# Reshaping a nanobody against a bacterial coiled-coil protein

The nanobody in this study covered a helical stretch of a bacterial coiled coil domain-containing protein. An exposed phenylalanine lay in that surface, among small alanines and polar and charged side chains. Every structure and binding outcome described here was computed, and none was measured in an assay.

Target sequence: MDKRTEFVEKLSAQMVEWDVQIEQLRDKAEASSAEEKFDYAQTIDALQLKRDQAAKKLQGIAMASEDEWKDMKDGAEQIWSEVKTFFRETIVKTQ

Starting nanobody: QVQLQESGGGLVQAGGSLRLSCAASGNTGRILAVGWYRQAPGKEREFVAAITISGRTFYADSVKGRFTISRDNAKNTVYLQMNSLKPEDTAVYYCASYWHKYWGQGTQVTVSS

In silico complex, binder last:
Amino acid sequence: MDKRTEFVEKLSAQMVEWDVQIEQLRDKAEASSAEEKFDYAQTIDALQLKRDQAAKKLQGIAMASEDEWKDMKDGAEQIWSEVKTFFRETIVKTQ
Amino acid sequence: QVQLQESGGGLVQAGGSLRLSCAASGNTGRILAVGWYRQAPGKEREFVAAITISGRTFYADSVKGRFTISRDNAKNTVYLQMNSLKPEDTAVYYCASYWHKYWGQGTQVTVSS
Repeated sequence: MDKRTEFVEKLSAQMVEWDVQIEQLRDKAEASSAEEKFDYAQTIDALQLKRDQAAKKLQGIAMASEDEWKDMKDGAEQIWSEVKTFFRETIVKTQ
Repeated sequence: QVQLQESGGGLVQAGGSLRLSCAASGNTGRILAVGWYRQAPGKEREFVAAITISGRTFYADSVKGRFTISRDNAKNTVYLQMNSLKPEDTAVYYCASYWHKYWGQGTQVTVSS
């Protein structure tokens, strides 16, 4: 029933989806040529960086005071939307 | 806005060595993944070697054991050390980054027999 807990769980579930997408790219890279492995590695590095930046934001929300986290909510939703778009567009570039 | 510039090409006899440089500017301080490619006249461009942001290296089978890629982060420069050069290594060598968005102008390597 805690609104912050529900919000953190929602964002965390999306991060799990991003982690799955990264692992799928690692699996594809295993069977690929050296050039293709490099192309996958570039994409994986970029996605990992964005995912880690999102994780830092989520940690900040989880550790904030009640008043502070409410002020951070809209910014976090925008960051999650931007990261979701980044994942989609960057994975398309690799394919 | 990143700019890449190759240098270090030239004429060398078979069995010799050259070191190519790929200097990055315009977005200094950011570590870049860099790939080296080459194209001989009348042939398709081919992958040679690459280094990722994390420092992993990749090599085409034709250059393994002879070429070594490395990076100097302080200078924003990637190096390709080419040893035991063969006439078939003759090509224009390009460096590229950012999923092939940025390319250097190329540097000619000519290996005579």

Residues are numbered sequentially along each chain, without an antibody numbering scheme. In the starting model, the binder's Ala33 (in the CDR1 loop) and Ala50, Thr52 and Phe58 (CDR2) surrounded the target's Phe38. Framework residue Phe47 rested on the target's Ala34 and Glu35. In CDR3, Trp99 lay against the target's Gln42, Ala46 and Thr90 and hydrogen-bonded to Thr43.

A script chose the substitutions, all of them in the binder. Each variant was built on and compared with the best design so far, called the parent.

## Val34 to His and Gly35 to Lys

The predicted verdict on this CDR1 pair was a loss. Both original residues had only grazed the target's Phe38, and the variant could not be placed reliably on the target. These positions typically help form the nanobody's own fold, which may have had little room for larger, polar side chains.

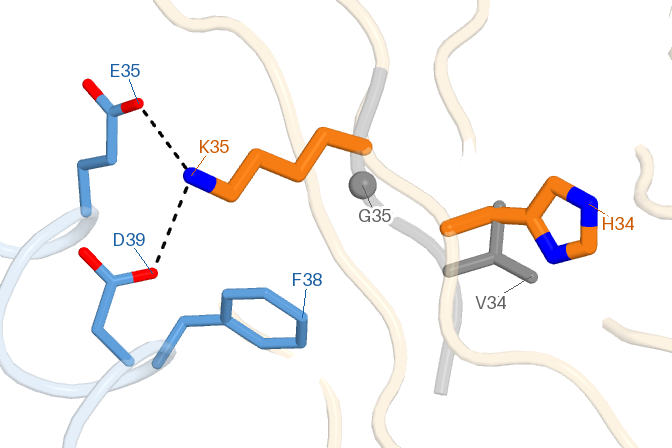
Val34 to His and Gly35 to Lys near the target's Glu35, Phe38 and Asp39, with old side chains gray, new ones orange and target residues blue. Each close-up shows one of several predicted models, with close polar atoms joined by dashes; the description keeps to bonds found in a majority of the models.

## Ala33 to Thr, Phe58 to Gln, Tyr59 to Val and His100 to Lys

These substitutions made the modelled binder far less sticky, and no dependable pose emerged. Ala33 had touched the target's Phe38 and Gln42, and Phe58 had covered Lys37, Phe38 and Ala41, whereas Tyr59 and His100 were peripheral. Trading an aromatic ring for a polar amide plausibly weakened the packing, though any of the changes could have contributed.

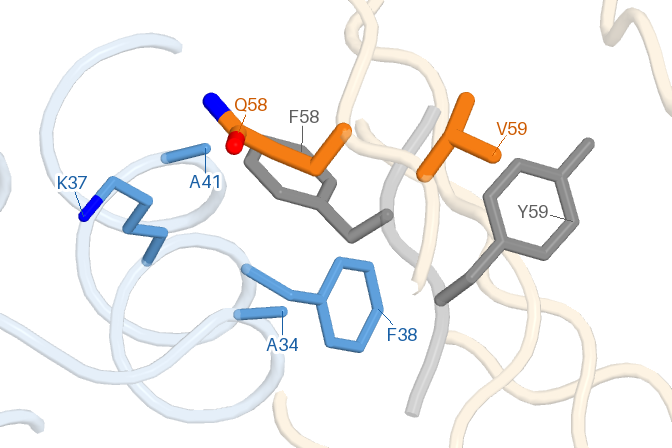
Phe58 to Gln and Tyr59 to Val beside the target's Ala34, Lys37, Phe38 and Ala41.

## Val34 to Thr, Ser54 to Thr and Tyr98 to Asn

Carrying one change in each loop, the binder was predicted to bind worse than its parent. The old residues had brushed the target's Phe38, Asp45 and Gln42, respectively. The variant's placement was uncertain, and such faint contacts did not explain the loss.

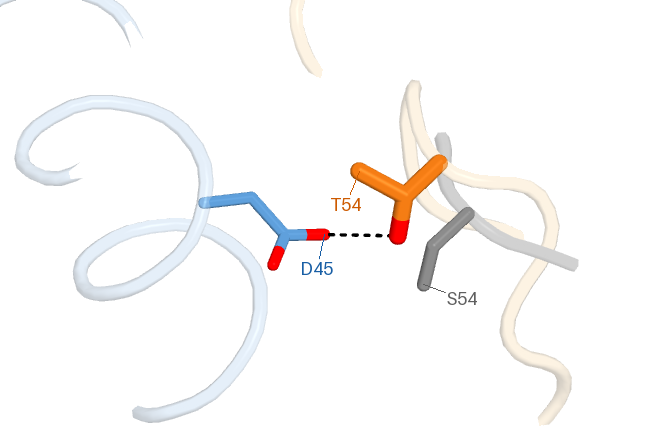
Ser54 to Thr near the target's Asp45.

## Arg30 to Ser and Ile53 to Ser

With these serines in place, computed affinity fell. Arg30 in CDR1 had made no lasting contact, and Ile53 in CDR2 had just reached the target's Asp45. Without a trustworthy pose, the cause remained unclear.

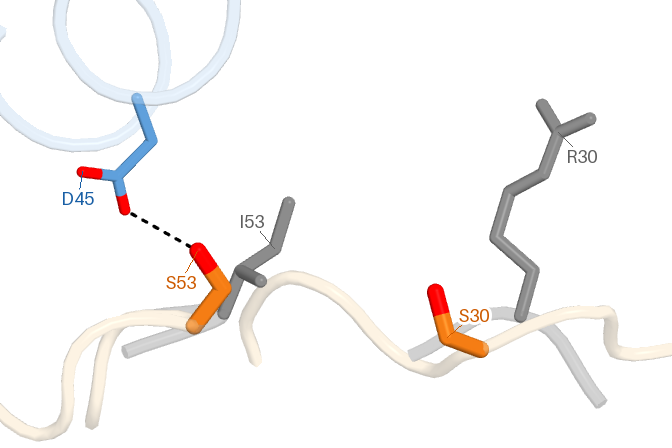
Arg30 to Ser and Ile53 to Ser, shown with the target's Asp45.

## Ser54 to Thr and His100 to Arg

This variant showed better predicted binding and became the parent. His100 in CDR3 had scarcely reached the target's Asp39, but Arg100 formed salt bridges with both Glu35 and Asp39. Arginine is longer than histidine and reliably positive, which suits acidic residues about a helical turn apart. Thr54 touched Asp45 as lightly as serine had, so arginine was the likelier contributor, although it was not tested alone.

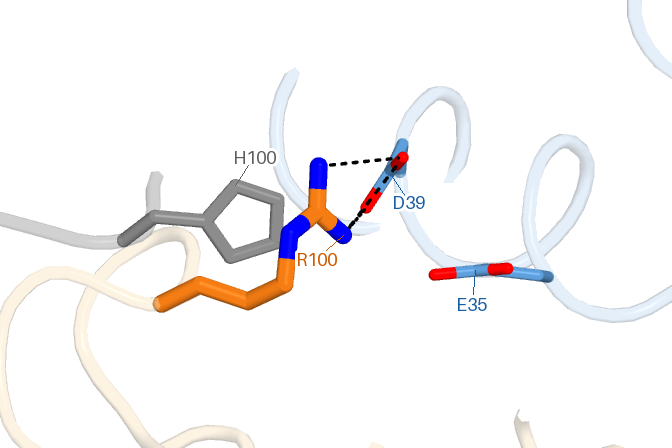
His100 to Arg beside the target's Glu35 and Asp39.

## Val34 to Ile, Ala50 to Val and Arg56 to Ser

The modelled interaction lost much of its strength, and the binder found no convincing position. Ala50 had sat against the target's Phe38, while Val34 and Arg56 had only skimmed Phe38 and Ala41, respectively. Valine's branched side chain may have crowded the space that alanine left for the target's ring.

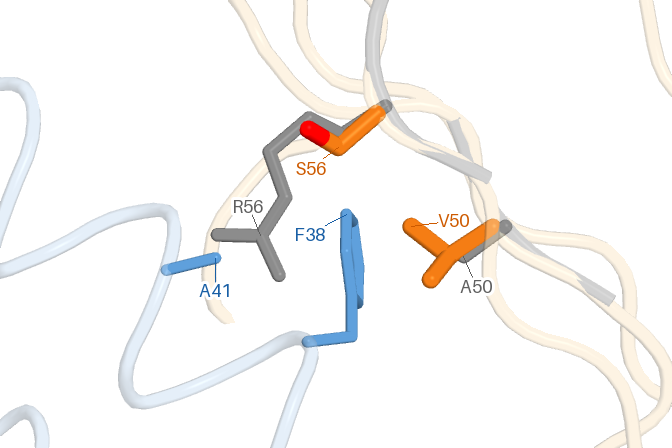
Ala50 to Val and Arg56 to Ser near the target's Phe38 and Ala41, with the variant laid onto the parent's pose.

## Val34 to Leu, Phe58 to Trp and Trp99 to Tyr

The computed verdict was a large loss, with no reliable pose. Besides enlarging residue 34, the variant altered Phe58, which covered the target's Lys37, Phe38 and Ala41, and Trp99, which lay on Gln42. Both positions stayed aromatic, suggesting that ring size and shape mattered at one or both.

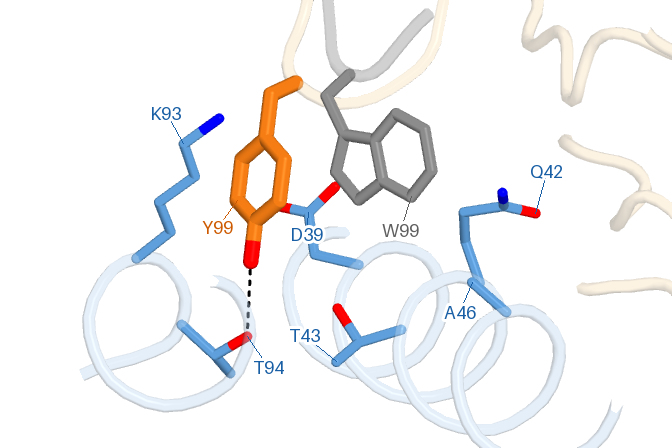
Trp99 to Tyr among the target's Asp39, Gln42, Thr43, Ala46, Lys93 and Thr94.

## Leu32 to Ile, Ala33 to Gly, Arg56 to Ser and Tyr98 to Asn

Together these rendered the binder stickier in the prediction, and all were carried forward. Leu32 had made no steady contact, but Ile32 settled against the target's Gln42, Asp45 and Ala46. Gly33 retained only a light touch on Phe38 and Gln42, and Ser56 gave up a faint contact with Ala41.

In CDR3, Asn98 made a backbone hydrogen bond to the target's Gln42, where tyrosine had made no lasting contact. The binder's Trp99 gained one too, and also packed against Asp39 and hydrogen-bonded to its backbone. Smaller residues at 33 and 98 may have let the loops seat more closely, but no single change could be credited.

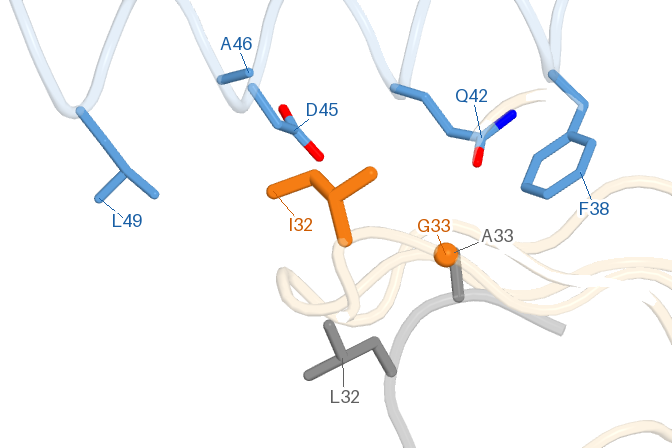
Leu32 to Ile and Ala33 to Gly beside the target's Phe38, Gln42, Asp45 and Ala46.

## Val34 to Leu, Tyr59 to Arg and Arg100 to Tyr

The binder carrying these was expected to bind far worse than the parent. Tyr100 hydrogen-bonded to the target's Glu35 and Asp39 but, being neutral, could not replace the salt bridges. Neighboring Trp99 lost its packing on the target's Asp39 and Lys93 and its backbone bond to Gln42. Contacts at 34 and 59 stayed marginal, which pointed toward the missing charge.

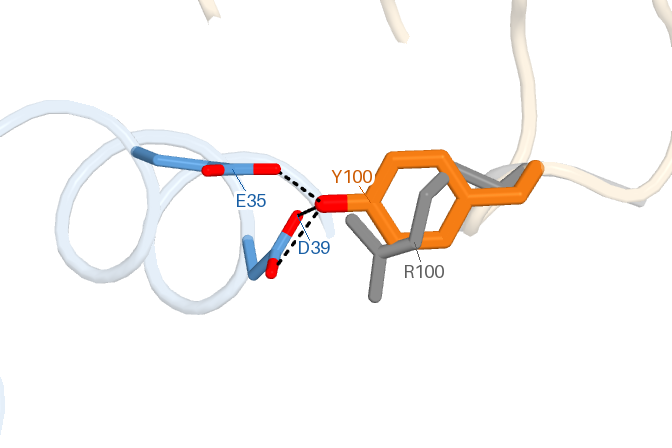
Arg100 to Tyr beside the target's Glu35 and Asp39.

## Phe58 to Leu and Ser97 to Tyr

When these went in, predicted affinity dropped sharply. Leu58 still met the target's Lys37 and Phe38 but no longer reached Ala41, suggesting that a smaller hydrophobic group could not replace the flat ring. Tyr97 in CDR3 lost serine's slight contact with the target's Gln42, and the binder's Ile32 also came off that residue.

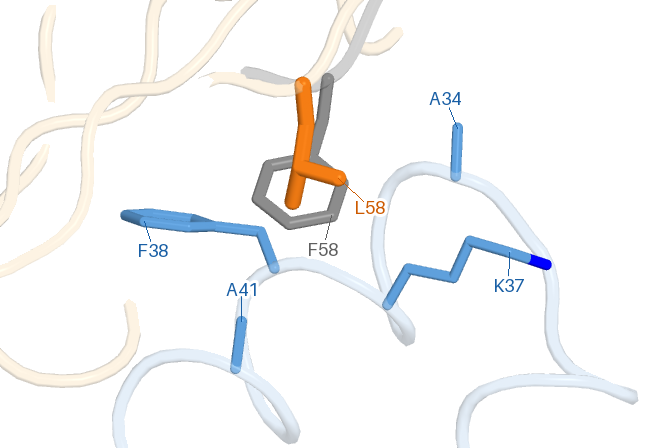
Phe58 to Leu against the target's Ala34, Lys37, Phe38 and Ala41.

## Ser97 to Tyr and Asn98 to His

This CDR3 variant showed poorer modelled binding. His98 hydrogen-bonded to the target's Lys93 in place of the backbone bond to Gln42, and Tyr97 again made no steady contact. Ile32 lost its packing on Gln42, while Thr52 and Trp99 lost hydrogen bonds to the target's Asp45 and Asp39. The bulkier loop may have seated less well.

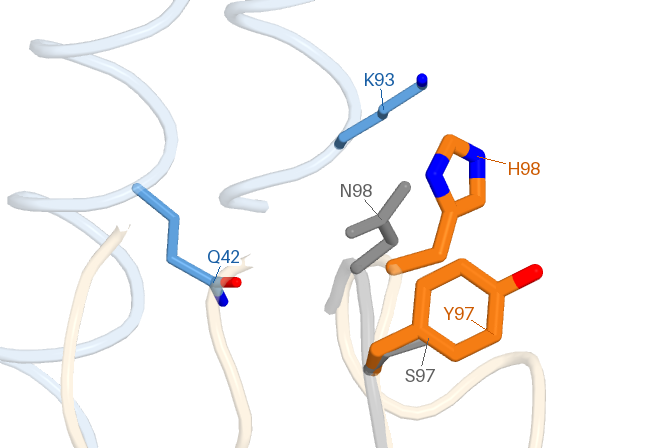
Ser97 to Tyr and Asn98 to His near the target's Gln42 and Lys93.

## Asn98 to His and Arg100 to Asn

The computed interaction was much weaker than the parent's. Short, neutral Asn100 lost the salt bridges to the target's Glu35 and Asp39. His98 touched Gln42 and hydrogen-bonded to Asp39, but the backbone bond at 98 was gone, as were Ile32's packing on Gln42 and Trp99's hold on Asp39. Once more, a large loss accompanied the removal of arginine.

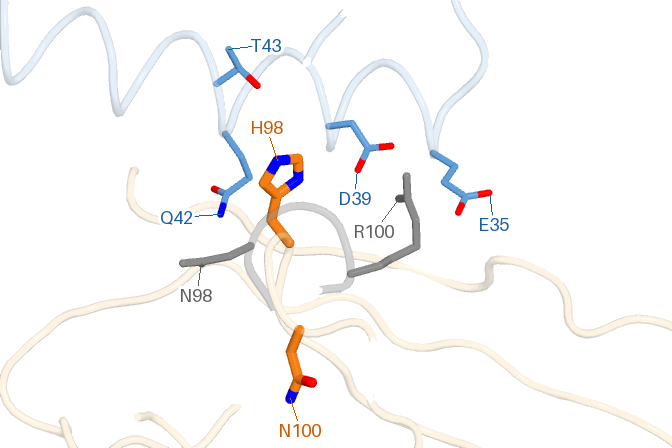
Asn98 to His and Arg100 to Asn near the target's Glu35, Asp39, Gln42 and Thr43.

## Val34 to Thr, Ile53 to Ser and Thr57 to Lys

The predicted verdict was a gain, and this variant became the parent. The contacts did not explain it. Thr34 grazed the target's Phe38 as valine had, and positions 53 and 57 made no steady contact before or after. The binder even lost hydrogen bonds from Thr52 to Asp45 and from Trp99 to the Asp39 backbone.

Thr34 and Ser53 had each appeared in a losing variant, a reminder that a group's outcome does not settle the worth of each member.

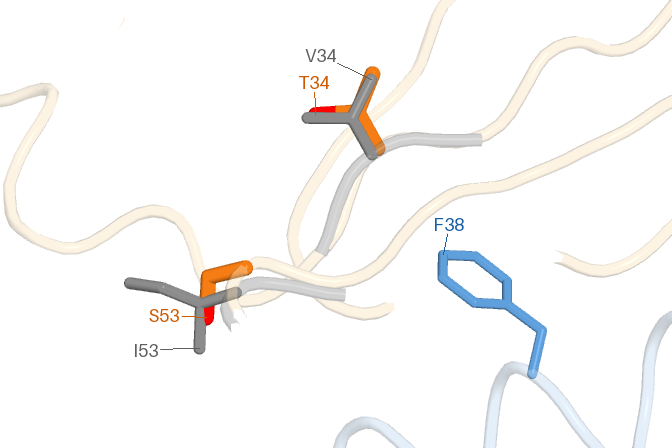
Val34 to Thr and Ile53 to Ser, shown with the target's Phe38.

## Thr34 to Val, Thr52 to Trp, Phe58 to Ala and Tyr59 to Trp

These left the modelled binder far less sticky and without a credible pose. Thr52 and Phe58 had both pressed on the target's Phe38, whereas residues 34 and 59 made only glancing contacts. Adding a large ring at 52 while removing one at 58 probably spoiled the fit.

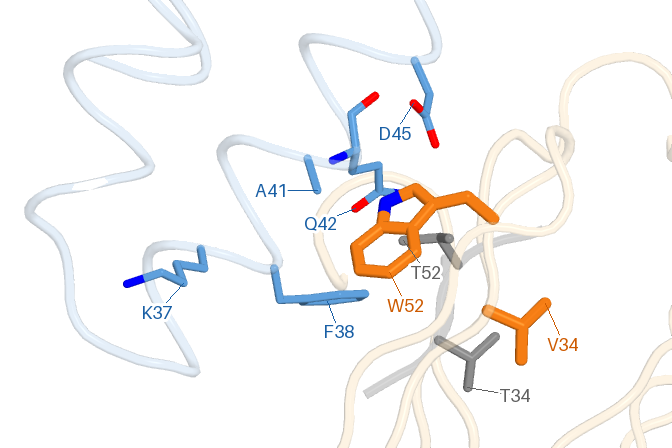
Thr52 to Trp and Thr34 to Val near the target's Lys37, Phe38, Ala41, Gln42 and Asp45.

## Thr28 to Val and Gly29 to Ser

With this CDR1 pair, the binder was predicted to bind about like the parent, which was kept. Neither position engaged the target before or after. Trp99 regained its hydrogen bond to the backbone of the target's Asp39, without evident benefit.

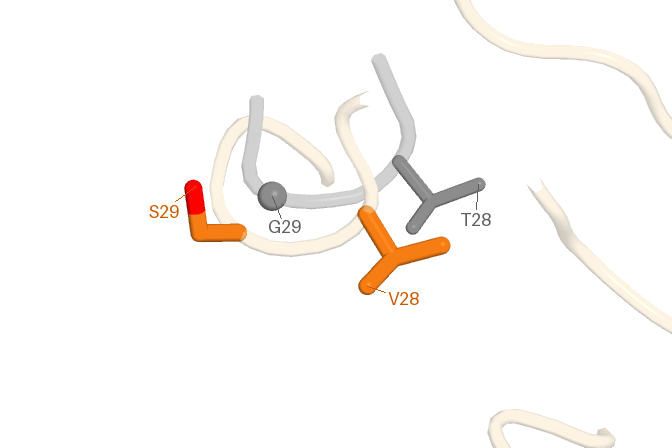
Thr28 to Val and Gly29 to Ser, with no target residue close enough to draw.

## Ile32 to Leu, Gly33 to Leu, Gly35 to Asp and Thr54 to Pro

Computed affinity fell with these substitutions, and the binder moved to a different pose. In the parent, Ile32 had rested on the target's Gln42, the glycines had bordered Phe38, and Thr54 had come to hydrogen-bond with Asp45. Now Leu32 met the target's Val8 and Ala62, Leu33 brushed Ser12 and Val16, and Pro54 lay on Met1, Thr5 and Glu9. Asp35 sat near the like charge of the target's Asp19.

Filling the space beside Phe38 and replacing a hydroxyl with proline may have made the original site less favorable.

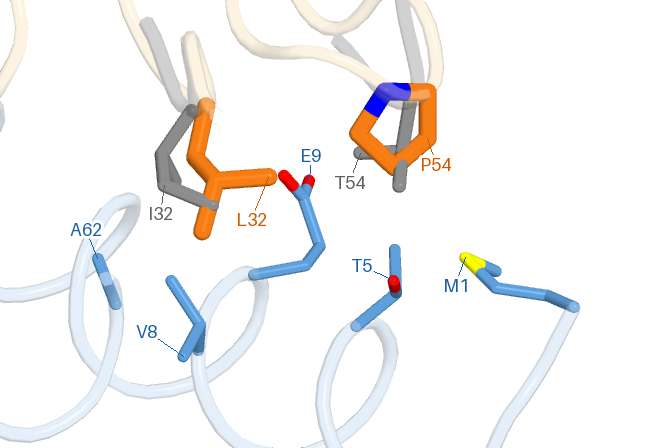
Ile32 to Leu and Thr54 to Pro near the target's Met1, Thr5, Val8, Glu9 and Ala62, with the parent laid onto the new pose.

## Thr28 to Val and Gly29 to Ala

This variant showed essentially unchanged predicted binding and was not adopted. Both positions remained clear of the target, and Trp99 again recovered its bond to the Asp39 backbone. This part of CDR1 appeared to tolerate small side chains, polar or not.

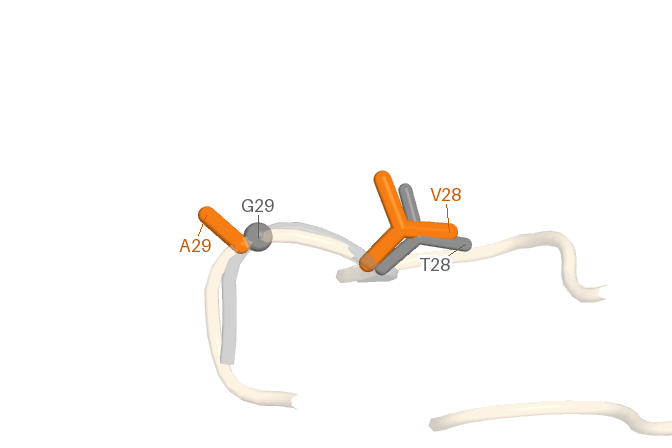
Thr28 to Val and Gly29 to Ala, with no target residue near enough to show.

## Ser56 to Arg and Lys57 to Leu

The modelled interaction kept roughly the strength of the parent, which stayed in place. In CDR2, Arg56 restored a faint touch on the target's Ala41, and Leu57, like lysine, made no steady contact. Trp99's bond to the Asp39 backbone returned here too. Moving a positive charge along this edge seemed to matter little.

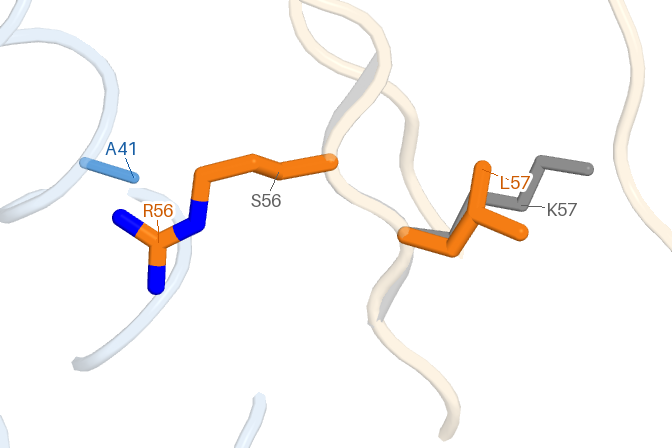
Ser56 to Arg and Lys57 to Leu near the target's Ala41.

## Ala50 to Val, Ile51 to Thr, Phe58 to Met and Tyr59 to Phe

The computed verdict on this CDR2 set was a large loss, and no pose could be trusted. Ile51 and Tyr59 had been marginal at the interface, but Ala50 and Phe58 had both packed against the target's Phe38. Extra bulk at 50 and a flexible chain replacing the ring at 58 were the likeliest causes.

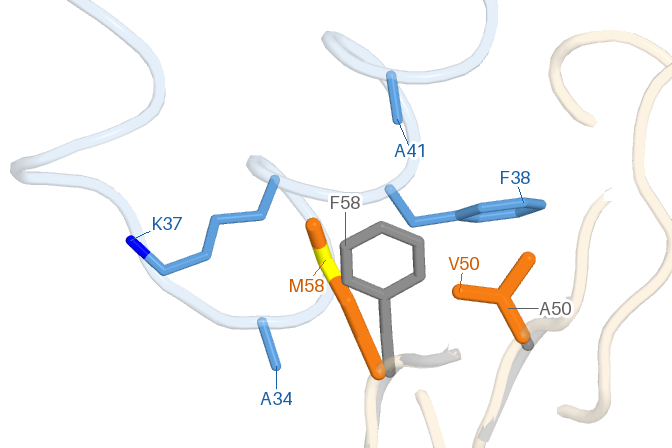
Ala50 to Val and Phe58 to Met near the target's Ala34, Lys37, Phe38 and Ala41, with the variant laid onto the parent's pose.

## What the target wants from a binder

The best design was the variant that introduced Thr34, Ser53 and Lys57. It inherited Thr54 and Arg100, along with Ile32, Gly33, Ser56 and Asn98. It was predicted to bind far better than the starting nanobody, with moderate confidence in the interface.

Final nanobody: QVQLQESGGGLVQAGGSLRLSCAASGNTGRIIGTGWYRQAPGKEREFVAAITSTGSKFYADSVKGRFTISRDNAKNTVYLQMNSLKPEDTAVYYCASNWRKYWGQGTQVTVSS

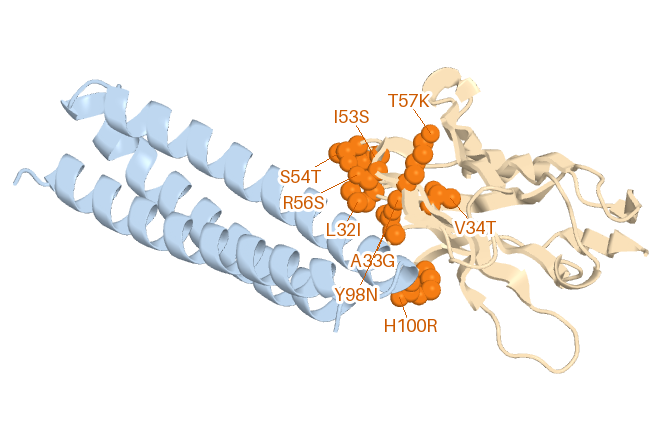
The final complex, with the target pale blue, the binder pale orange and side chains that differ from the start as orange spheres.

The predictions favored a close fit around the target's Phe38, supplied by the binder's aromatic Phe47 and Phe58 and compact Ala50 and Thr52. Further along the helix, they favored Ile32 against the target's Gln42 and the hydroxyl-bearing Thr54 beside Asp45. Trp99 supplied a broad ring against the target's Gln42, Thr43, Thr90 and Lys93, with hydrogen bonds to Gln42 and Thr43. Position 100 did best with arginine, whose salt bridge to the target's Asp39 persisted in the final model.

The predictions disfavored replacing Phe58 or Arg100, enlarging positions 33, 35, 50 or 52, and putting tyrosine at 97 or histidine at 98. Because substitutions always came in groups, these remain inferences. The changes tried at 28, 29, 56 and 57 offered more freedom, provided the packing around the target's Phe38 and the positive charge beside its Asp39 were preserved.